Designing a minibinder against the chaperone modulatory protein CbpM

The surface this binder covers is mostly helical, with nonpolar side chains scattered among acidic and basic ones. It belongs to CbpM, a chaperone modulatory protein from Alphaproteobacteria.

Target sequence: MKNLEEIVSLVPDLDRSDLERWLHDALIVAVEDHGSPRLDDVQVARVRLICALRYDMEVEEETLPVVLDLIDQLHATRERLFRLSQAVLAQDDEVRAAVLDIMAETRRGR

Starting binder, 93 residues: PSEEDKEKAKEILSIIDQGPGAPPNASYLVGVVFSQIKDEEFKKEVLKEAIRRALNTEPGEDRDFKLNAVLEMAQSFDPEEVEEIVEEVLEEQ

Co-folded model of the target and the binder:
Amino acid sequence: MKNLEEIVSLVPDLDRSDLERWLHDALIVAVEDHGSPRLDDVQVARVRLICALRYDMEVEEETLPVVLDLIDQLHATRERLFRLSQAVLAQDDEVRAAVLDIMAETRRGR
Amino acid sequence: PSEEDKEKAKEILSIIDQGPGAPPNASYLVGVVFSQIKDEEFKKEVLKEAIRRALNTEPGEDRDFKLNAVLEMAQSFDPEEVEEIVEEVLEEQ
């Protein structure tokens, strides 16, 4: 867990006012510790993503919530698909073959 | 490697050890942080360590999560480089 001062020191080009605004806008999630917000390493990595979008790619501040929501939905979907594929592979051969047959039937040429 | 690179590596490995209880996009965020490491030799060492942790985890959701994170990190390299890195780790086992 890191406080805001530590995060601003660790992340290049991040200023505190931007980090505080993203917290206020709920783009990142903190745990309160004696009235001071703290971020785990997943949320610190999310700060690094937001910095790349804002400072490197020049995504506008008002566009950040839409872009982050799309990124989050995309990767949540990809993780669900990965878990589903692993569950199918863990089934016996008969069940696995039936699932693969259904998937082949629903495809259109492409 | 710089102190920034070392901190990024700590973050990556912390997320990887957290397991499948992490937020749905945590493996992608590993890839983002990994892409920001500048020292190329250190970058390869971090990937090797992630692979070791995945290989030393029992089959299941925890290992699947670590493998997914390894796949995100591997995006930074050509397929031939990834094969060499995996072979080096497997020779250590």

Every structure and binding outcome here is computed, and none is measured. Each mutant is made from the current lead, the best design so far, and compared with it. Replacements are always in the binder, and target residues are identified as such.

1. What happens with Lys8→Arg and Asp64→Asn? The pair is predicted to impair binding and is dropped. In helix 1, Lys8 lies against target Arg48, and arginine preserves that meeting of positive charges. In helix 4, Asp64 only grazes target Phe82 and Gln86. The mutant has no reliable modelled position, and neither replacement can be blamed alone.

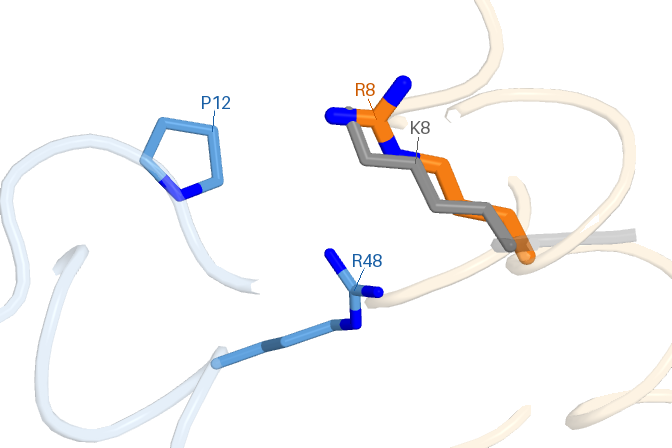
Lys8→Arg near target Pro12 and Arg48, with the old side chain gray, the new one orange and target residues blue. The close-ups each come from a single predicted structure, whose polar contacts are dashed; the text follows the consensus of the predictions, so the two can differ.

2. How does Ser27→Leu fare in helix 2? Predicted binding is impaired, so serine stays. Its hydroxyl hydrogen-bonds to target Glu79. The mutant cannot be placed with confidence, but leucine would presumably bring bulk to that carboxylate while removing a polar partner.

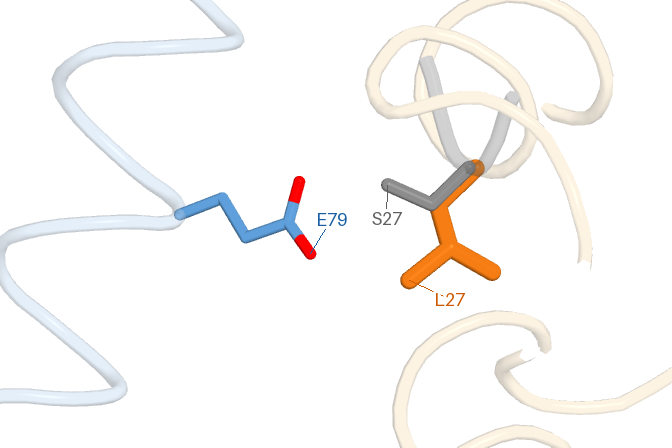
Ser27→Leu beside target Glu79.

3. What about Glu11→Asp with Gln18→Glu? These are predicted to impair binding and are discarded. Glu11 forms a salt bridge with target Arg48, while Gln18 brushes target Asp40 and Val42. Shorter reach at one position or charge repulsion at the other could matter, but the new complex is too uncertain to tell.

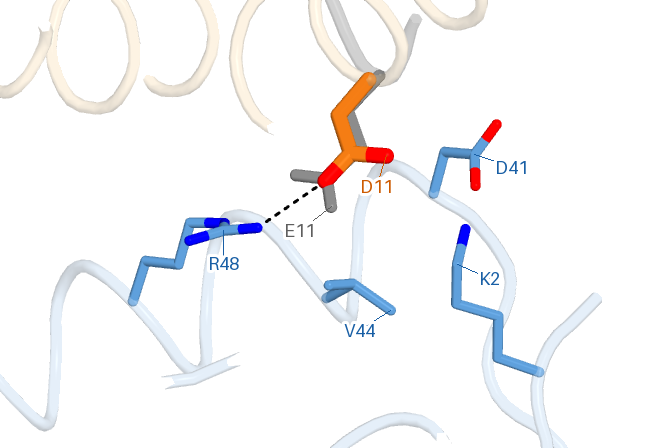
Glu11→Asp among target Lys2, Asp41, Val44 and Arg48.

4. What does Lys8→Met do? It is predicted to improve binding, and this mutant becomes the current lead. Methionine still rests against target Arg48 but carries no charge, which probably relieves repulsion while preserving contact. Nearby, binder Glu4 gains a salt bridge to that arginine and touches target Pro12.

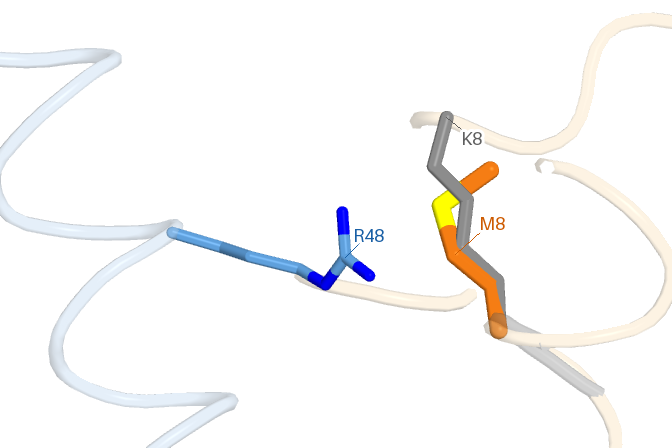
Lys8→Met beside target Arg48.

5. How do Glu11→Arg and Asn25→Gln perform together? They are predicted to impair binding greatly, and neither is kept. The first puts a positive charge where an acid paired with target Arg48. The second lengthens a loop residue that hydrogen-bonded to target Asp72. Repulsion is a plausible cause, though no dependable structure emerges and the two effects cannot be separated.

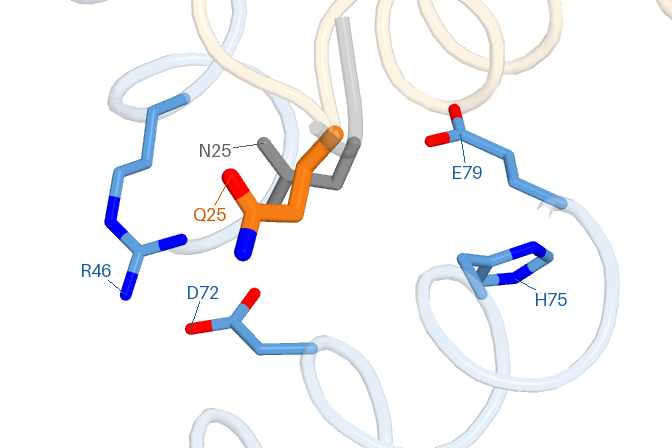
Asn25→Gln, overlaid on the earlier design's pose, near target Arg46, Asp72, His75 and Glu79.

6. What follows from Glu72→Tyr in helix 4? Predicted binding improves, and tyrosine joins the current lead. A salt bridge to target Arg78 gives way to packing and a hydrogen bond with target His75, so a ring bearing a hydroxyl seems to suit this spot. Binder Asn25 switches its hydrogen bond from target Asp72 to target Glu79, and binder Tyr28 takes up the freed aspartate.

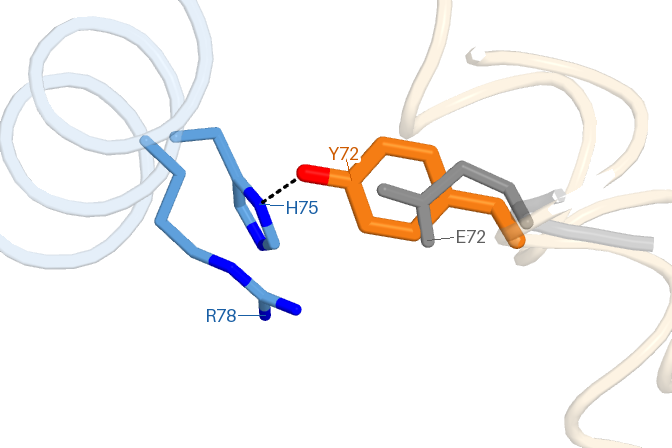
Glu72→Tyr with target His75 and Arg78.

7. Where do Glu7→Ser and Asn25→Arg take the design? A large impairment is predicted, and both are dropped. Serine gives up the salt bridge to target Lys2 and most contact with target Leu10. Arg25 forms a salt bridge with target Asp72 and a backbone hydrogen bond with target Glu79. The losses in helix 1 may outweigh these contacts, or arginine may suit the loop poorly.

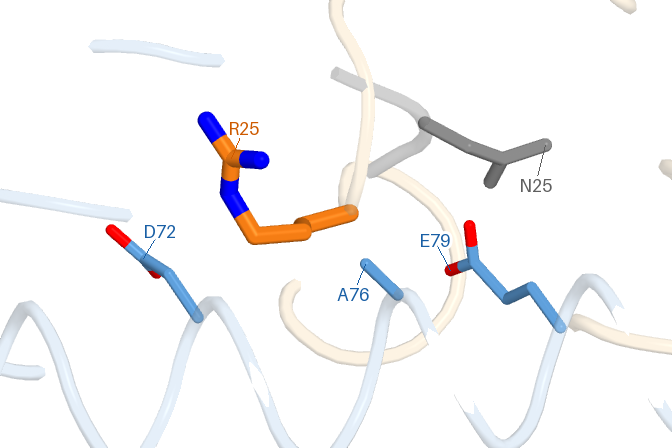
Asn25→Arg near target Asp72, Ala76 and Glu79.

8. What is the effect of Leu67→Lys? It is predicted to impair binding severely, so leucine remains. Leu67 has no consistent target contact at this stage, and the mutant has no trustworthy placement, so contacts do not explain the result. A charge here might disturb the packing of helix 4.

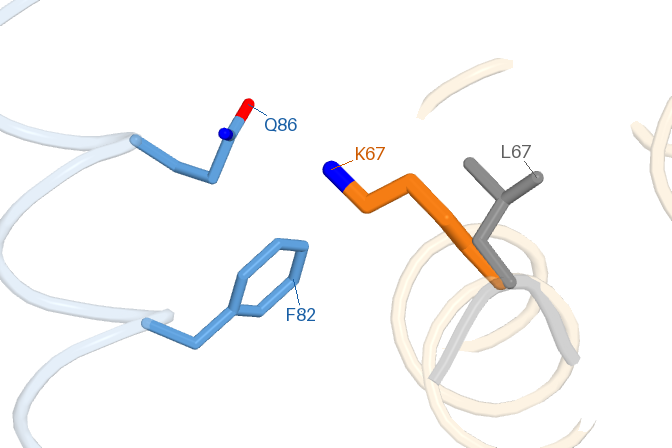
Leu67→Lys, overlaid on the earlier design's pose, near target Phe82 and Gln86.

9. How does Ile15→Met compare? Modelled binding is impaired, and isoleucine stays. Methionine retains contact with target Asp41 and Val42 and also reaches target Ala45. However, binder Glu4 loses its bridge to target Arg48, and binder Asn25 swings from target Glu79 back to target Asp72. The extra reach may come at the expense of overall fit.

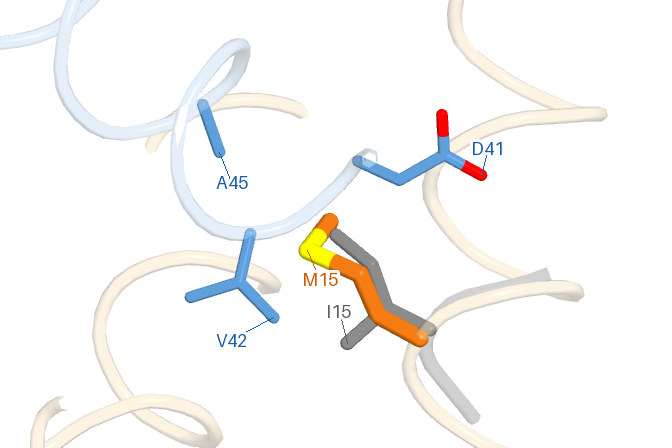
Ile15→Met with target Asp41, Val42 and Ala45.

10. What comes of Glu11→Leu with Ser14→Asn? Predicted binding is about unchanged, and the current lead stands. Leucine trades the salt bridge with target Arg48 for packing against target Asp41, Val44 and Ala45, while Asn14 loses serine's hydrogen bond to that aspartate. Binder Gln36 picks up a hydrogen bond to the arginine, so gains and losses may cancel.

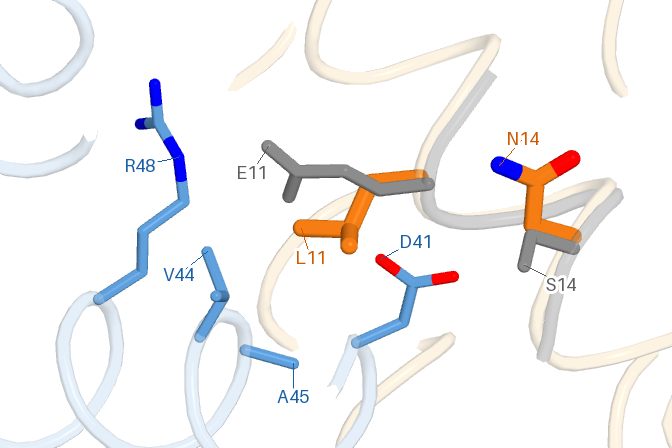
Glu11→Leu and Ser14→Asn with target Asp41, Val44, Ala45 and Arg48.

11. What about Asn25→Gly with Asn68→Met? The pair is predicted to improve binding, and both carry forward. Asn68 touched target Phe82, whereas methionine lies against both that ring and target Arg78. Binder residues 25, 26 and 27 now all make backbone hydrogen bonds to target Glu79. Glycine may let the start of helix 2 settle around this acid, although either replacement could account for the gain.

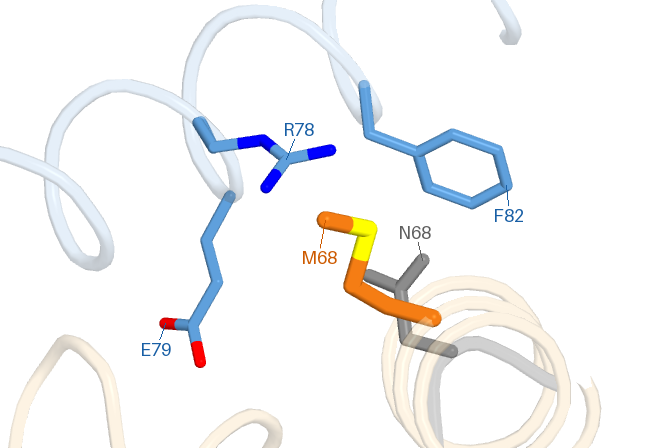
Asn68→Met near target Arg78, Glu79 and Phe82.

12. How do Ser27→Pro and Asp64→Glu fare? They are predicted to impair binding sharply and are set aside. Proline has neither a hydroxyl nor a backbone NH, and the hydrogen bonds from binder residues 26 and 27 to target Glu79 disappear. Glu64 still touches target Phe82 and Gln86. The lost bonds look costly, though this mutant alone cannot assign blame.

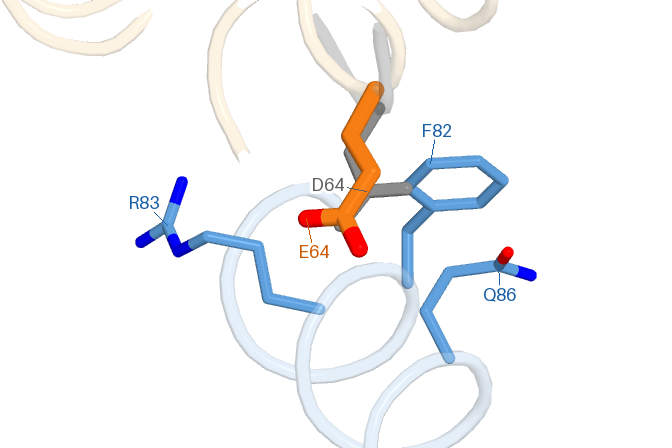
Asp64→Glu near target Phe82, Arg83 and Gln86.

13. What does Glu11→Asp do by itself? It is predicted to impair binding, so glutamate is retained. The shorter acid pairs with target Lys2 instead of target Arg48 and sits close to the like charge of target Asp41. Where the charge is held evidently matters, as well as its sign.

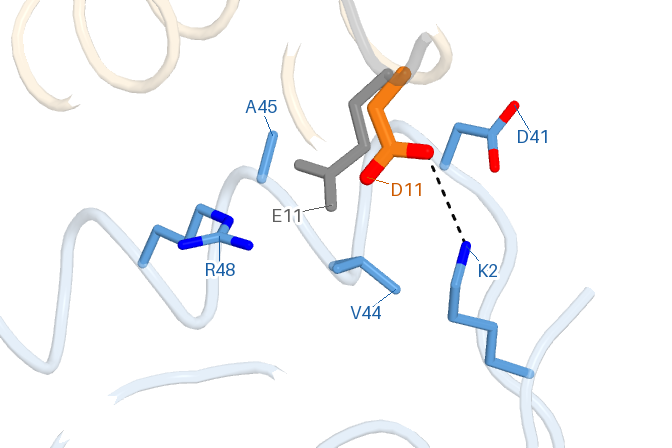
Glu11→Asp among target Lys2, Asp41 and Arg48.

14. What happens with Glu11→Gln and Tyr28→Asn? Computed binding is impaired, and neither is adopted. Glutamine reduces the salt bridge with target Arg48 to a hydrogen bond. Asn28 hydrogen-bonds to target His75 but loses tyrosine's contacts with target Leu49 and Ile71. Both lost charge pairing and reduced nonpolar coverage could contribute.

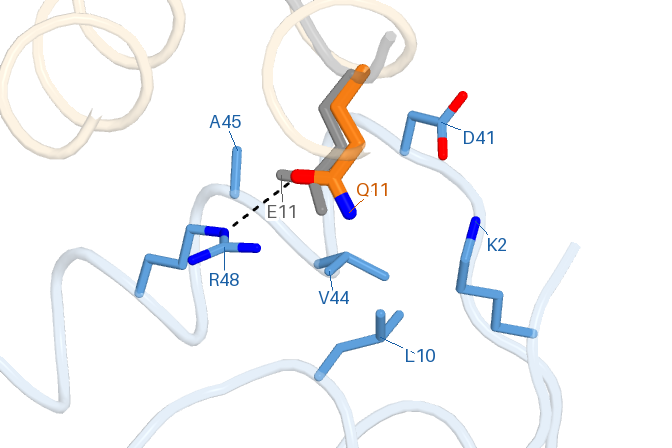
Glu11→Gln near target Asp41, Val44 and Arg48.

15. How does Asp64→Glu behave alone? It is predicted to impair binding, and aspartate stays. Glutamate keeps the contacts with target Phe82 and Gln86 and adds target Arg83, which leaves the decline unexplained. The setback is smaller than in mutant 12, suggesting that proline did harm of its own there.

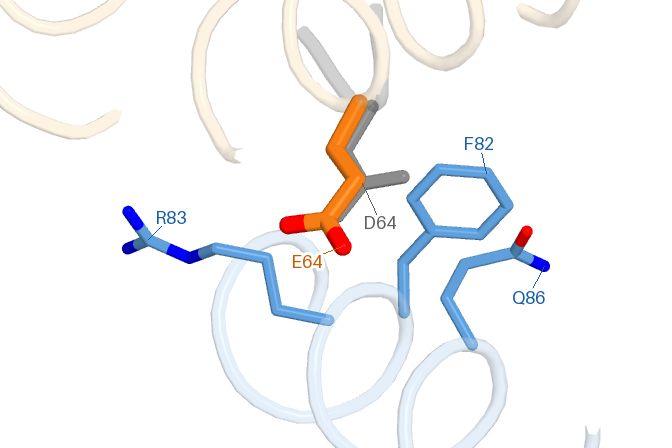
Asp64→Glu with target Phe82, Arg83 and Gln86.

16. And Gln18→Glu on its own? Predicted binding is greatly impaired, so glutamine remains. Gln18 only skims target Val42, and the mutant yields no reliable complex to inspect. One possibility is that the added negative charge is repelled by target Asp40 nearby.

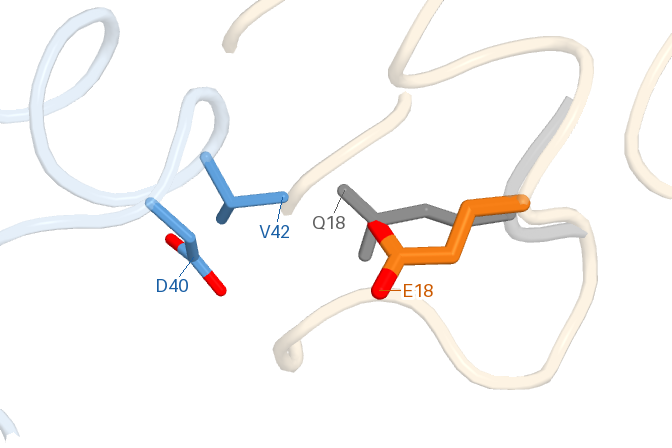
Gln18→Glu, overlaid on the earlier design's pose, near target Asp40 and Val42.

17. What results from Val33→Ala in helix 2? It is predicted to impair binding heavily and is discarded. Valine nestles against target Ala45 and Arg48. The mutant's placement is uncertain, but removing two methyl groups probably leaves a gap in that packing.

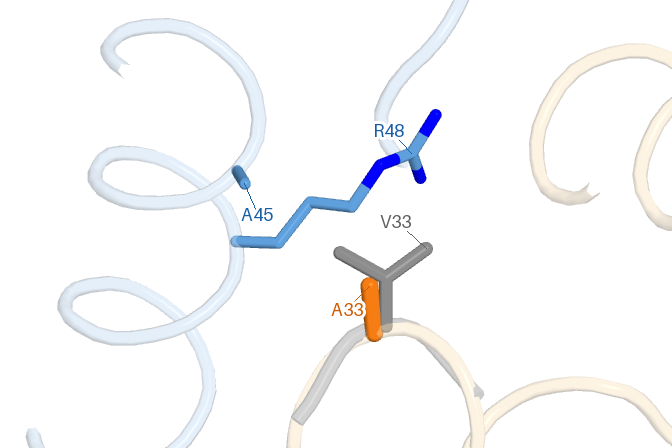
Val33→Ala, overlaid on the earlier design's pose, beside target Ala45 and Arg48.

18. How do Glu4→Arg and Met68→Arg compare? They are predicted to impair binding, leaving the current lead in place. Residue 4 still touches target Pro12. Arg68 keeps contact with target Phe82 and bridges to target Glu79, but approaches the positive target Arg83. Binder Ala26 and Ser27 lose their backbone bonds to that glutamate, so the new bridge may compete with them.

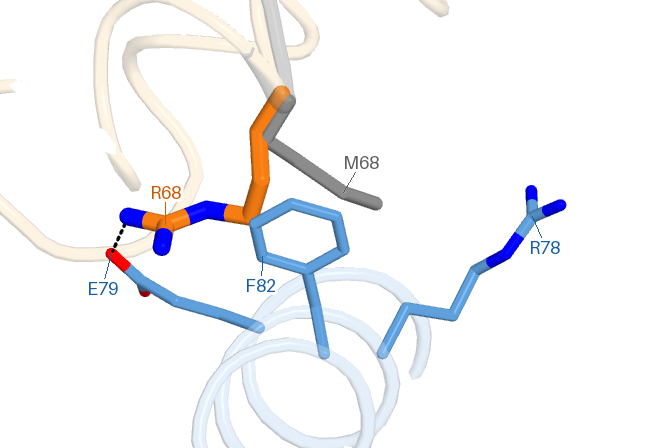
Met68→Arg near target Arg78, Glu79 and Phe82.

19. What do Glu4→Gln and Pro20→Ala bring? They are predicted to improve binding, and both are kept. Gln4 leans on target Pro12 as glutamate did, and loop residue 20 has no lasting target contact in either form. The contacts do not reveal why the pair helps or which replacement matters.

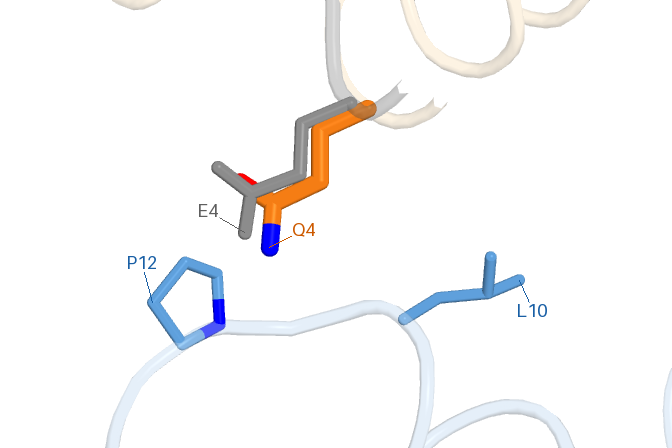
Glu4→Gln near target Leu10 and Pro12.

Mutant 19 is the best design overall, with a confidently modelled interface and far better predicted binding than the start. It carries Glu4→Gln, Lys8→Met, Pro20→Ala, Asn25→Gly, Asn68→Met and Glu72→Tyr.

Final sequence: PSEQDKEMAKEILSIIDQGAGAPPGASYLVGVVFSQIKDEEFKKEVLKEAIRRALNTEPGEDRDFKLMAVLYMAQSFDPEEVEEIVEEVLEEQ

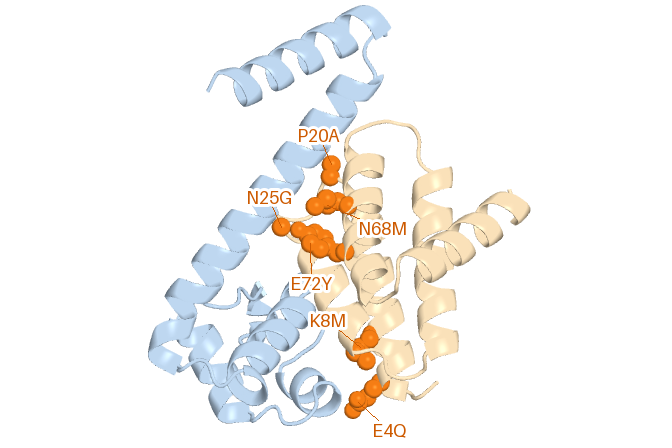
The final complex, with the target pale blue, the binder pale orange and side chains that differ from the start as orange spheres.

Around target Arg48, the predictions favor uncharged packing from binder Met8 and Val33, with glutamate at position 11 reaching the charge. That salt bridge appears replaceable, since Leu11 paired with Asn14 performs similarly. Binder Glu7 pairs with target Lys2, while binder Ile15, Tyr28, Leu29 and Val32 cover the nonpolar surface of target Val42, Ala45, Leu49 and Ile71.

At target Glu79, the favored arrangement is a compact set of hydrogen-bond donors: the backbone of binder Gly25, Ala26 and Ser27, plus the serine hydroxyl. Alongside it, the predictions favor tyrosine at binder position 72 against target His75, and nonpolar Leu67, Met68 and Leu71 around target Phe82, flanked by the binder's short Asp64.

The predictions argue against positive charge at binder positions 8 and 67, an acid at 18, a shorter acid at 11, a longer one at 64, methionine at 15, leucine or proline at 27, and alanine at 33. Arginine at 11, 25 or 68 also looks unfavorable, though that evidence comes only from paired replacements.